User: The target is a cyanobacterial (Cyanophyceae) sugar ABC transporter permease, possibly just one domain of it, and the binder is a nanobody. Both chains are numbered sequentially, with no antibody numbering scheme.

Target: MTIAPNVELTFTFQDPDLSPEKQEKLTQTLWQQMRSLEGVKVDRVADPNPPEGNRALGAFLWGLLQAEVSVASLKNLFGFVGDRLGNKPIKIKAKFADGREIELEVSSREELAAAEETIKRLSQSM

Starting nanobody: QVQLQESGGGLVQAGGSLRLSCAASGSISDKVLVGWYRQAPGKQREFVAISKGGVTLYAGSVKGRFTISRDNAKNTVYLQMNSLEPEDTAVYYCNVFTPEGQYWGQGTQVTVSA

Predicted starting complex, target first:
């Protein structure tokens, strides 16, 4: 049995029209929902300069989520992202098993679907 | 099987423009994922642009300067490159993905002088 290689995806969905509190709530909600997806391991991105003091538990950047996902599960992950974020601007950084990296910027479901296919194709053409 | 031939590369000064063409030997419908990639000396081949079904996506480094387009009647894919910089110097490759497989062209050299 051949194990399909995982792709590391970093989603950036920071919305300057939202307050920091609303951006944090959105990020936490998406993280909790994404971690329930089959074949997806998702984490929040730690703040490299976390606030000091006793309130710094789990200091993480809002508007960023990082996922490790199998090629087979890309459709589920991208379908979820499309359903939740719709036509909002999303930056996607993909890192492949061979070390290649790409960045894509999408702002529609159609662009998100094209990004999914591109990432799938690149992961299969090592 | 599909054969691809790039053309339009050359030497251009920074700030200039070039238009690359990629002629395909077979039909390239809107369902075919087409794209441009580039490889600079000593670097891995990197994504530049793709087109499928009227949708285009670009690498962040070229967005706003490069435009992918296609003429399905001529089985040709284009890359309009504006505001060229020396960092754009590379061999540019056309790529198509069909149900039968993935196909690459031989590449065309683009050299941007300071």
């Amino acid at each position: 049995m051949t194990i399909a290689p995982n792709v590391e995806l970093t989603f950036t969905f920071q919305d300057p029209d939202l307050s920091p509190e609303k951006q944090e709530k959105l990020t936490q909600t998406l993280w909790q929902q994404m971690r329930s997806l089959e074949g997806v391991k998702v984490d929040r991105v730690a703040d490299p300069n976390p606030p000091e003091g006793n309130r710094a538990l789990g200091a993480f950047l809002w508007g960023l989520l990082q996922a490790e996902v199998s090629v087979a599960s890309l459709k589920n992950l991208f379908g979820f992202v499309g359903d939740r974020l719709g036509n909002k601007p999303i930056k996607i950084k993909a890192k492949f098993a061979d070390g290649r990296e790409i960045e894509l910027e999408v702002s529609s479901r159609e662009e998100l679907a094209a990004a999914e296919e591109t990432i799938k194709r690149l992961s299969q053409s090592m | 099987q599909v054969q691809l031939q790039e053309s339009g590369g050359g030497l251009v000064q920074a700030g200039g423009s070039l238009r690359l063409s990629c002629a395909a030997s077979g039909s390239i419908s809107d369902k075919v994922l087409v794209g441009w990639y580039r490889q600079a000396p000593g670097k891995q081949r990197e994504f530049v642009a793709i087109s499928k079904g009227g949708v285009t996506l670009y690498a962040g480094s070229v967005k706003g300067r490069f435009t992918i387009s296609r003429d399905n009647a001529k089985n040709t894919v284009y890359l309009q490159m504006n505001s060229l910089e020396p960092e754009d110097t590379a061999v540019y490759y056309c790529n198509v993905f069909t149900p039968e497989g993935q196909y690459w062209g031989q590449g065309t050299q683009v050299t941007v002088s300071a």

What is the site like?

Reply: It spans a target strand, roughly Gly99 to Val106, and a helical stretch from Glu110 to the end of the chain. Glutamates and Arg121 lie among nonpolar residues such as Leu104, Val106, Ala114 and Ala115. Every structure and every effect on binding here comes from computation, not experiment.

User: Each design mutates the running best, initially the starting nanobody. Does the design with L57F and T98P bind more tightly or more loosely?

Reply: More loosely, by prediction. The binder's Leu57, in CDR2, lies against target Val106, Glu111, Ala114 and Ala115, while Thr98 in CDR3 has no stable partner. The mutant cannot be placed reliably, so its contacts are unknown and neither mutation can be singled out.

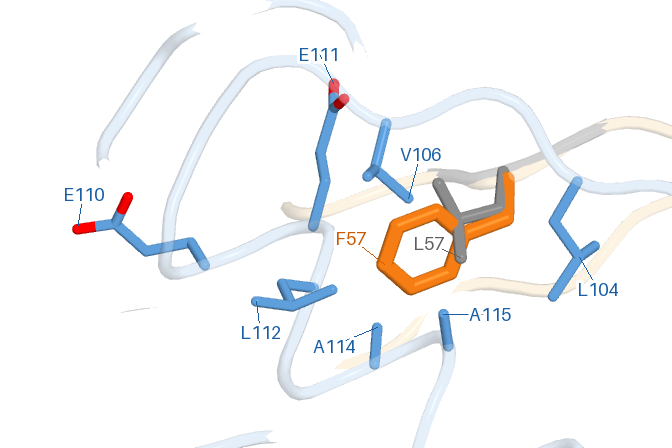
L57F overlaid on the earlier pose, with the old side chain gray, the new one orange and target residues, including Val106, Glu111 and Ala115, blue. Dashes in these pictures mark polar contacts in a single prediction; the text counts only contacts that most of the models share.

User: Is binding preserved with L57F and F97I?

Reply: No, predicted binding is reduced. The binder's Phe97, in CDR3, rests against target Arg121. Isoleucine gives up that flat ring as position 57 gains one, but no dependable pose emerges to show which matters.

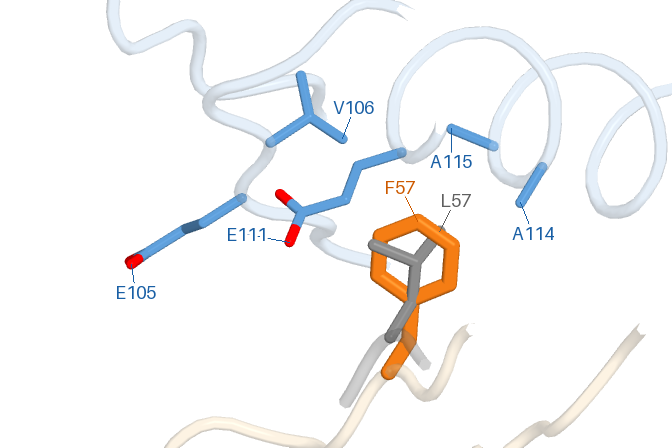
L57F near target Val106, Glu111, Ala114 and Ala115.

User: Comment on whether L33S with L57M favors binding.

Reply: The pair is predicted to disfavor it. The binder's Leu33, in CDR1, touches target Glu117. Serine shortens that side chain and methionine makes position 57 more flexible, either of which might loosen the fit, though the pose is uncertain.

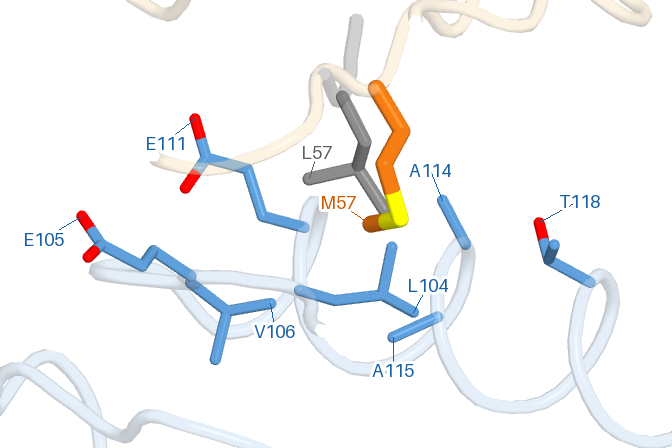
L57M near target Leu104, Val106, Ala114 and Ala115.

User: Is binding tighter or looser with V55G and L57M?

Reply: Looser, as modelled. The binder's Val55, in CDR2, leans on target Glu110 and Glu111, and glycine leaves no side chain to do so. With both positions changed and no reliable placement, the cause stays open.

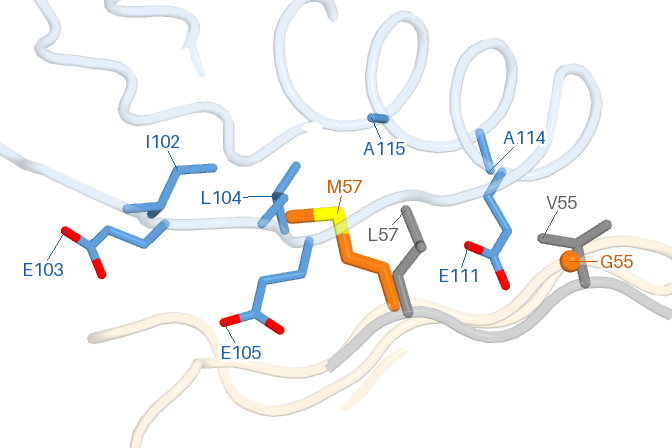
L57M and V55G overlaid on the earlier pose, near target Leu104, Glu111 and Ala114.

User: Does V55L alone preserve binding?

Reply: No, computed binding drops. Leucine is longer than valine and branches farther from the backbone, so it may sit less well against target Glu110 and Glu111. No trustworthy pose confirms that.

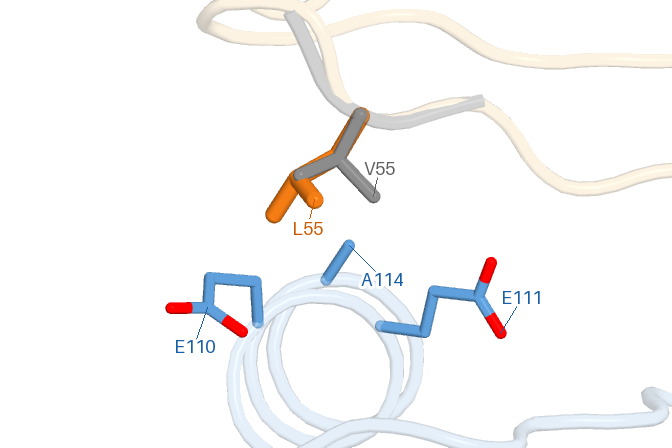
V55L overlaid on the earlier pose, near target Glu110, Glu111 and Ala114.

User: Do I50H, L57F and F97I together favor or disfavor binding?

Reply: They disfavor it in the prediction. The binder's Ile50, in CDR2, only grazes target Ala114 and Thr118, and histidine puts a polar ring there. The pose is unresolved, and the other two mutations already fare poorly without it, so histidine's effect is unclear.

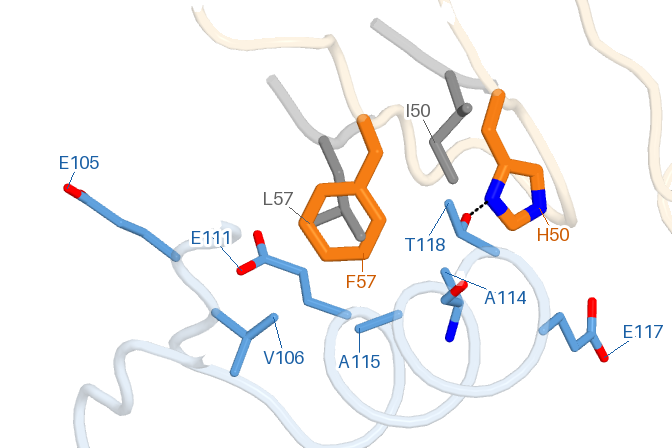
L57F and I50H near target Val106, Ala114, Glu117 and Thr118.

User: Do L57Y and F97L tighten or loosen binding?

Reply: They are expected to loosen it. Tyrosine brings a ring and a hydroxyl to the mostly nonpolar patch around target Val106 and Ala115, while leucine replaces the ring beside target Arg121. Where either settles is uncertain.

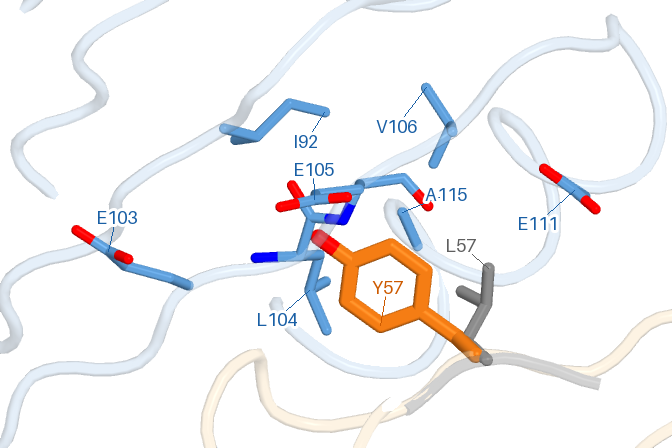
L57Y overlaid on the earlier pose, near target Leu104, Val106 and Ala115.

User: Does binding hold up with L57P, Y58V and F97N?

Reply: No, it is predicted to weaken. The binder's Tyr58, in CDR2, just brushes target Glu103 and Leu104. All three side chains shrink and proline constrains the backbone, so lost contact surface is plausible, but there is no firm pose to check.

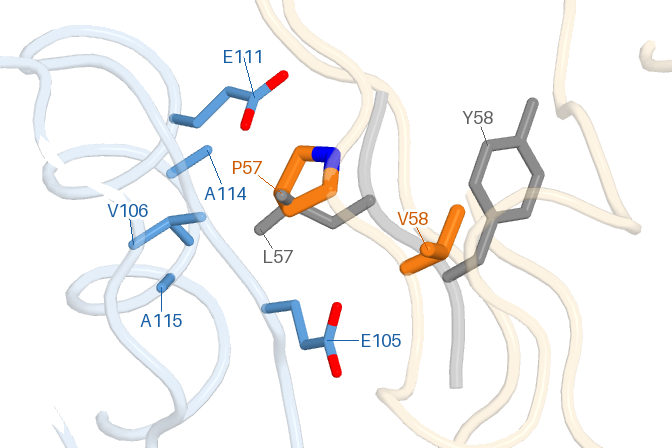
L57P and Y58V near target Glu105, Val106 and Ala114.

User: Comment on the effect of L57S.

Reply: It disfavors modelled binding. The pose is again unreliable, but this mutation stands alone: a small, polar serine probably cannot cover target Val106, Ala114 and Ala115 as leucine does. The starting nanobody remains the running best.

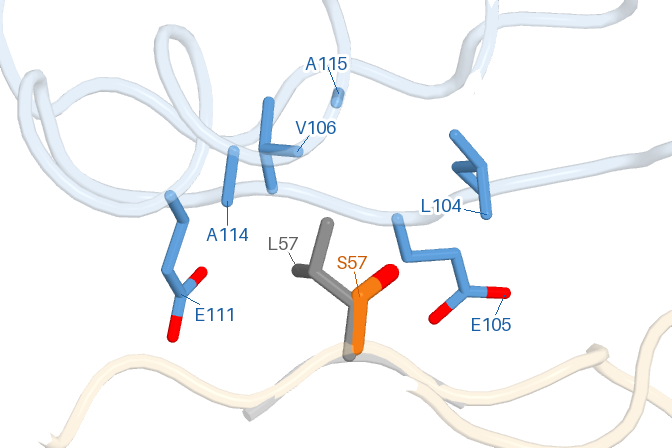
L57S overlaid on the earlier pose, near target Val106, Ala114 and Ala115.

User: Does the design with T98P and Q102S bind more tightly or more loosely?

Reply: More tightly, by prediction, and it becomes the running best. Where the binder's Thr98 has no steady partner, Pro98 makes a backbone hydrogen bond to target Arg121, and the binder's Phe97 gains one too. Ser102 skims target Ser125 much as Gln102 does. Proline may hold CDR3 in a shape that suits the arginine, though the two mutations are not separated.

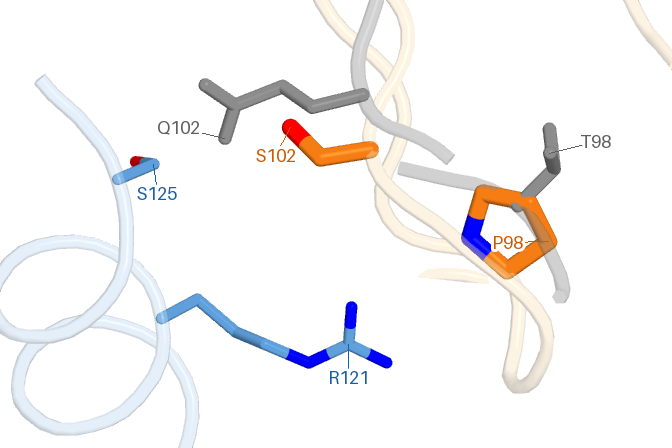
Q102S and T98P near target Arg121 and Ser125.

User: Is binding preserved with K31D?

Reply: Preserved and improved, as computed, so the mutation carries forward. Neither lysine nor aspartate at this CDR1 position makes a steady contact with the target, so the contacts do not explain the gain.

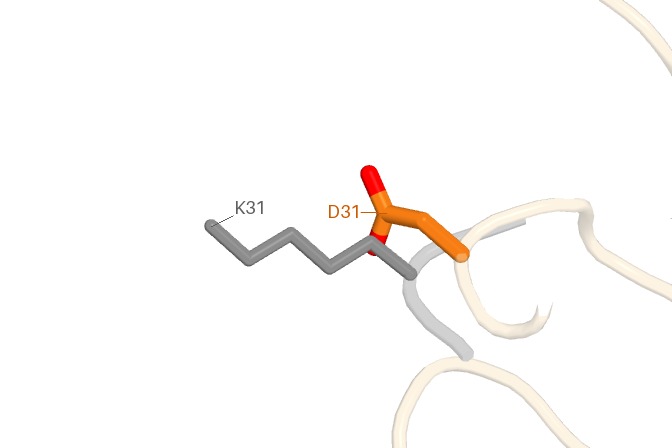
K31D, with no target residue close enough to be drawn.

User: Do K52I, L57F and F97I favor or disfavor binding?

Reply: They are predicted to favor it, and all three join the running best. In CDR2, Ile52 gives up lysine's salt bridge to target Glu117 but still rests against it. Phe57 trades target Glu111 for Leu104 while keeping Val106, Ala114 and Ala115, a nonpolar bed well suited to a ring. Ile97 keeps its contact and backbone hydrogen bond with target Arg121 and shifts from Leu122 to Ser125.

Elsewhere, the binder's Asp31 gains a backbone hydrogen bond to target Arg121, its Leu33 moves from Glu117 to Arg121, and its Val55 reaches Ala114. Framework Tyr37 and Gln44 let go of target Leu122 and Gly99. Since L57F with F97I fares worse in the starting nanobody, their value seems to depend on K52I, the mutations already adopted, or both.

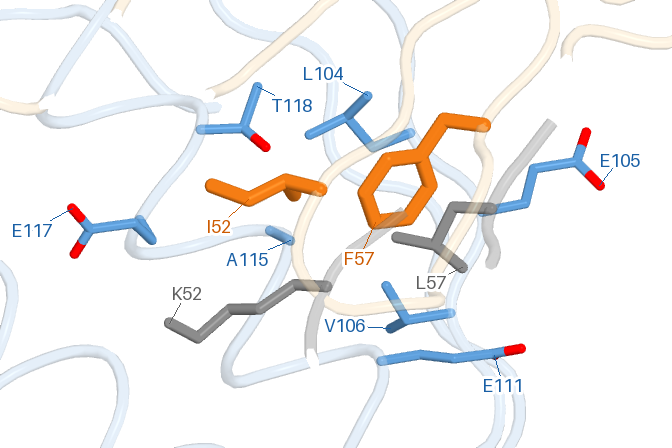
L57F and K52I near target Leu104, Val106, Ala115 and Glu117.

User: Is binding tighter or looser with V32A, L33F and F57I?

Reply: Far looser, as modelled. In the running best, Val32 grazes target Arg121, Leu33 sits against target Thr118 and Arg121, and Phe57 covers the nonpolar patch. Crowding at 33 or losing the ring at 57 could each hurt, but the mutant has no credible pose.

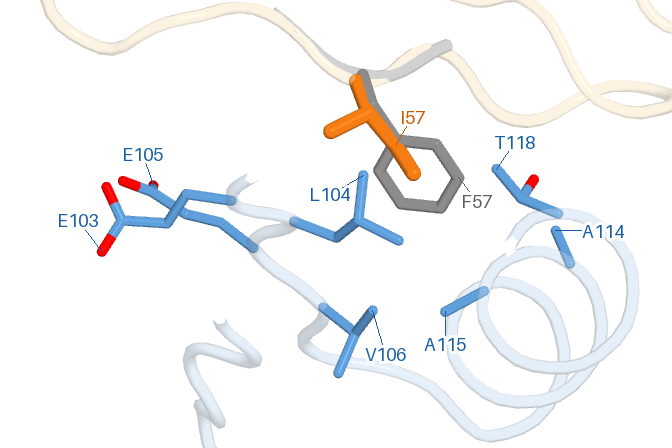
F57I overlaid on the earlier pose, near target Leu104, Val106 and Ala114.

User: Does V55R preserve binding?

Reply: No, predicted binding falls sharply. Arg55 forms a salt bridge with target Glu110 and keeps Ala114, but drops valine's contact with Glu111. The binder's Phe57 also loses target Val106, and its Pro99 loses target Arg121. The long side chain seems to disturb the wider fit by more than an exposed salt bridge repays.

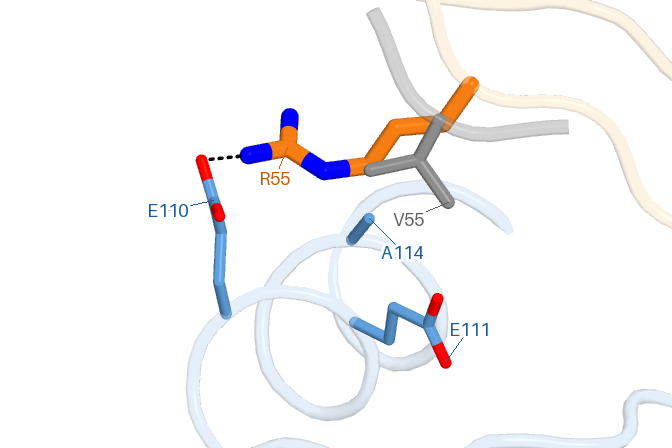
V55R near target Glu110, Glu111 and Ala114.

User: Comment on L33P, I52T and P99I together.

Reply: They strongly disfavor computed binding. Thr52 stays on target Glu117 and adds a hydrogen bond to Thr118, and the binder's Ile97 gains target Leu122. However, Pro33 keeps only Arg121, losing leucine's contact with target Thr118. Ile99 merely brushes the arginine that Pro99 rests against, and the binder's Asp31 loses its hydrogen bond to it. A weaker hold on target Arg121 may be the cost.

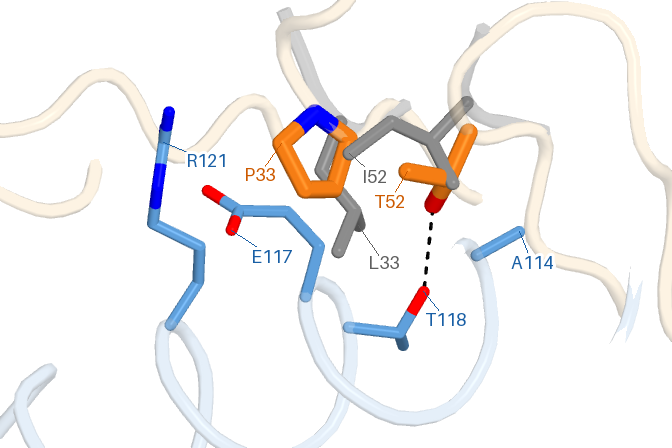
I52T and L33P near target Glu117, Thr118 and Arg121.

User: Do G53K, F57M and P98K tighten or loosen binding?

Reply: They are predicted to loosen it greatly. Lys53 puts a positive charge near target Arg121, where glycine has no contact. Met57 keeps target Ala114 and Ala115 but not Leu104 or Val106, and Lys98 loses proline's light touch on Arg121. The binder also loses Ile97's hydrogen bond and Pro99's contact with that arginine, plus Lys63's salt bridge to target Glu105. New contacts from its Phe47 to Leu104 and its Ile97 to Leu122 apparently cannot compensate.

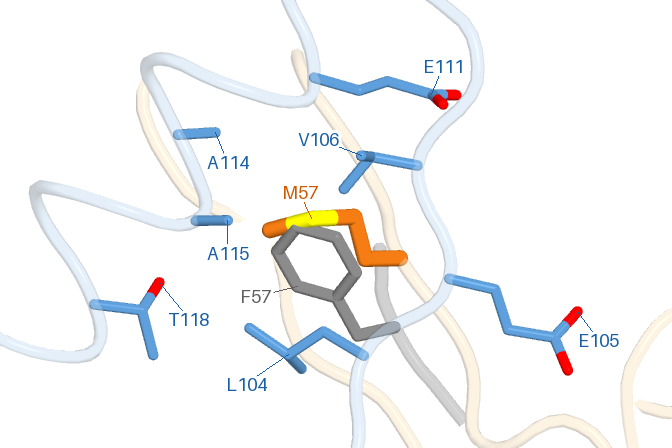
F57M near target Leu104, Val106, Ala114 and Ala115.

User: Is binding preserved with D31S and I50R?

Reply: No, it is expected to be much weaker. The binder's Asp31 bonds to target Arg121 through the backbone, which serine could in principle do too, while Ile50 now sits against target Thr118. A long, charged arginine may not fit there, but without a reliable pose or separate mutants that is conjecture.

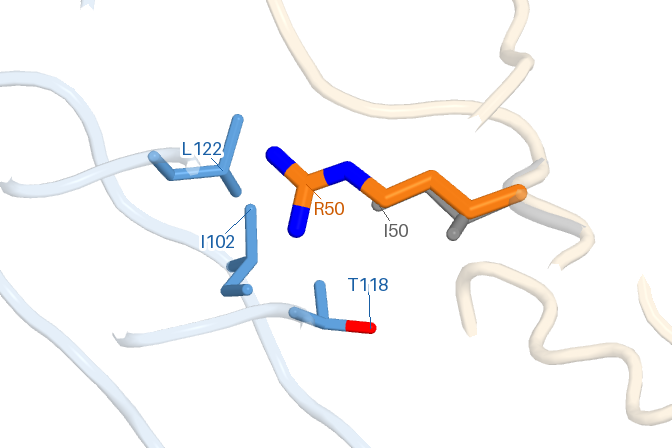
I50R overlaid on the earlier pose, near target Ile102, Thr118 and Leu122.

User: Does V55I favor or disfavor binding?

Reply: Neither; predicted binding is about the same, and the running best keeps valine. Isoleucine meets the same target residues, Glu111 and Ala114. Both side chains branch next to the backbone, which may be why this swap is tolerated.

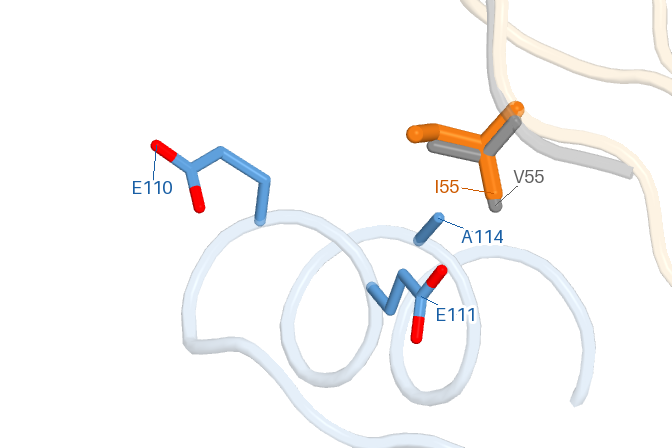
V55I near target Glu110, Glu111 and Ala114.

User: Is binding tighter or looser with L33V, G53A and F57Q?

Reply: Far looser, by prediction. Valine shortens the side chain that meets target Thr118 and Arg121, alanine restricts the backbone at 53, and glutamine puts a polar group where Phe57 covers target Leu104 and Val106. The pose is too uncertain to apportion blame.

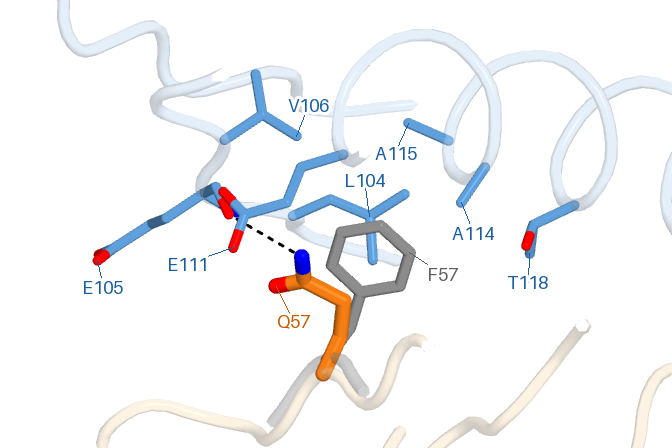
F57Q near target Leu104, Val106, Ala114 and Ala115.

User: Which design is best overall?

Reply: The one carrying K31D, K52I, L57F, F97I, T98P and Q102S. It is predicted to bind far better than the starting nanobody, and its interface is modelled with confidence.

Final nanobody: QVQLQESGGGLVQAGGSLRLSCAASGSISDDVLVGWYRQAPGKQREFVAISIGGVTFYAGSVKGRFTISRDNAKNTVYLQMNSLEPEDTAVYYCNVIPPEGSYWGQGTQVTVSA

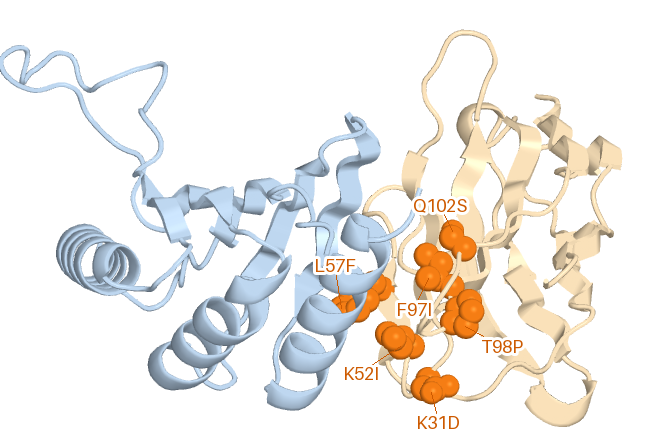
The whole final complex, with the target pale blue, the binder pale orange and side chains that differ from the start as orange spheres.

User: What does this target want from a binder?

Reply: The predictions favor a close hold on two areas. Target Arg121 takes backbone hydrogen bonds from the binder's Asp31 and Ile97 and is flanked by its Leu33, Ile97 and Pro99, with Pro98 possibly shaping the loop. The target patch of Leu104, Val106, Ala114 and Ala115 takes a large nonpolar side chain at binder position 57, phenylalanine in the best design, though that mutation succeeds only in combination.

Along the target helix, the favored design has isoleucines at 50 and 52 against Thr118 and Glu117, and valine or isoleucine at 55 against Glu111 and Ala114. At the edges, framework Phe47 and Lys63 meet target Ile102 and Glu105, and the binder's Ser102 meets target Ser125.

The predictions argue against serine at 57 and leucine or arginine at 55. Less certainly, since these come in combinations, they disfavor other polar residues at 50 or 57, replacing Leu33, and positive charge near target Arg121. Despite the site's many glutamates, an added salt bridge does not appear worth disturbing the nonpolar fit.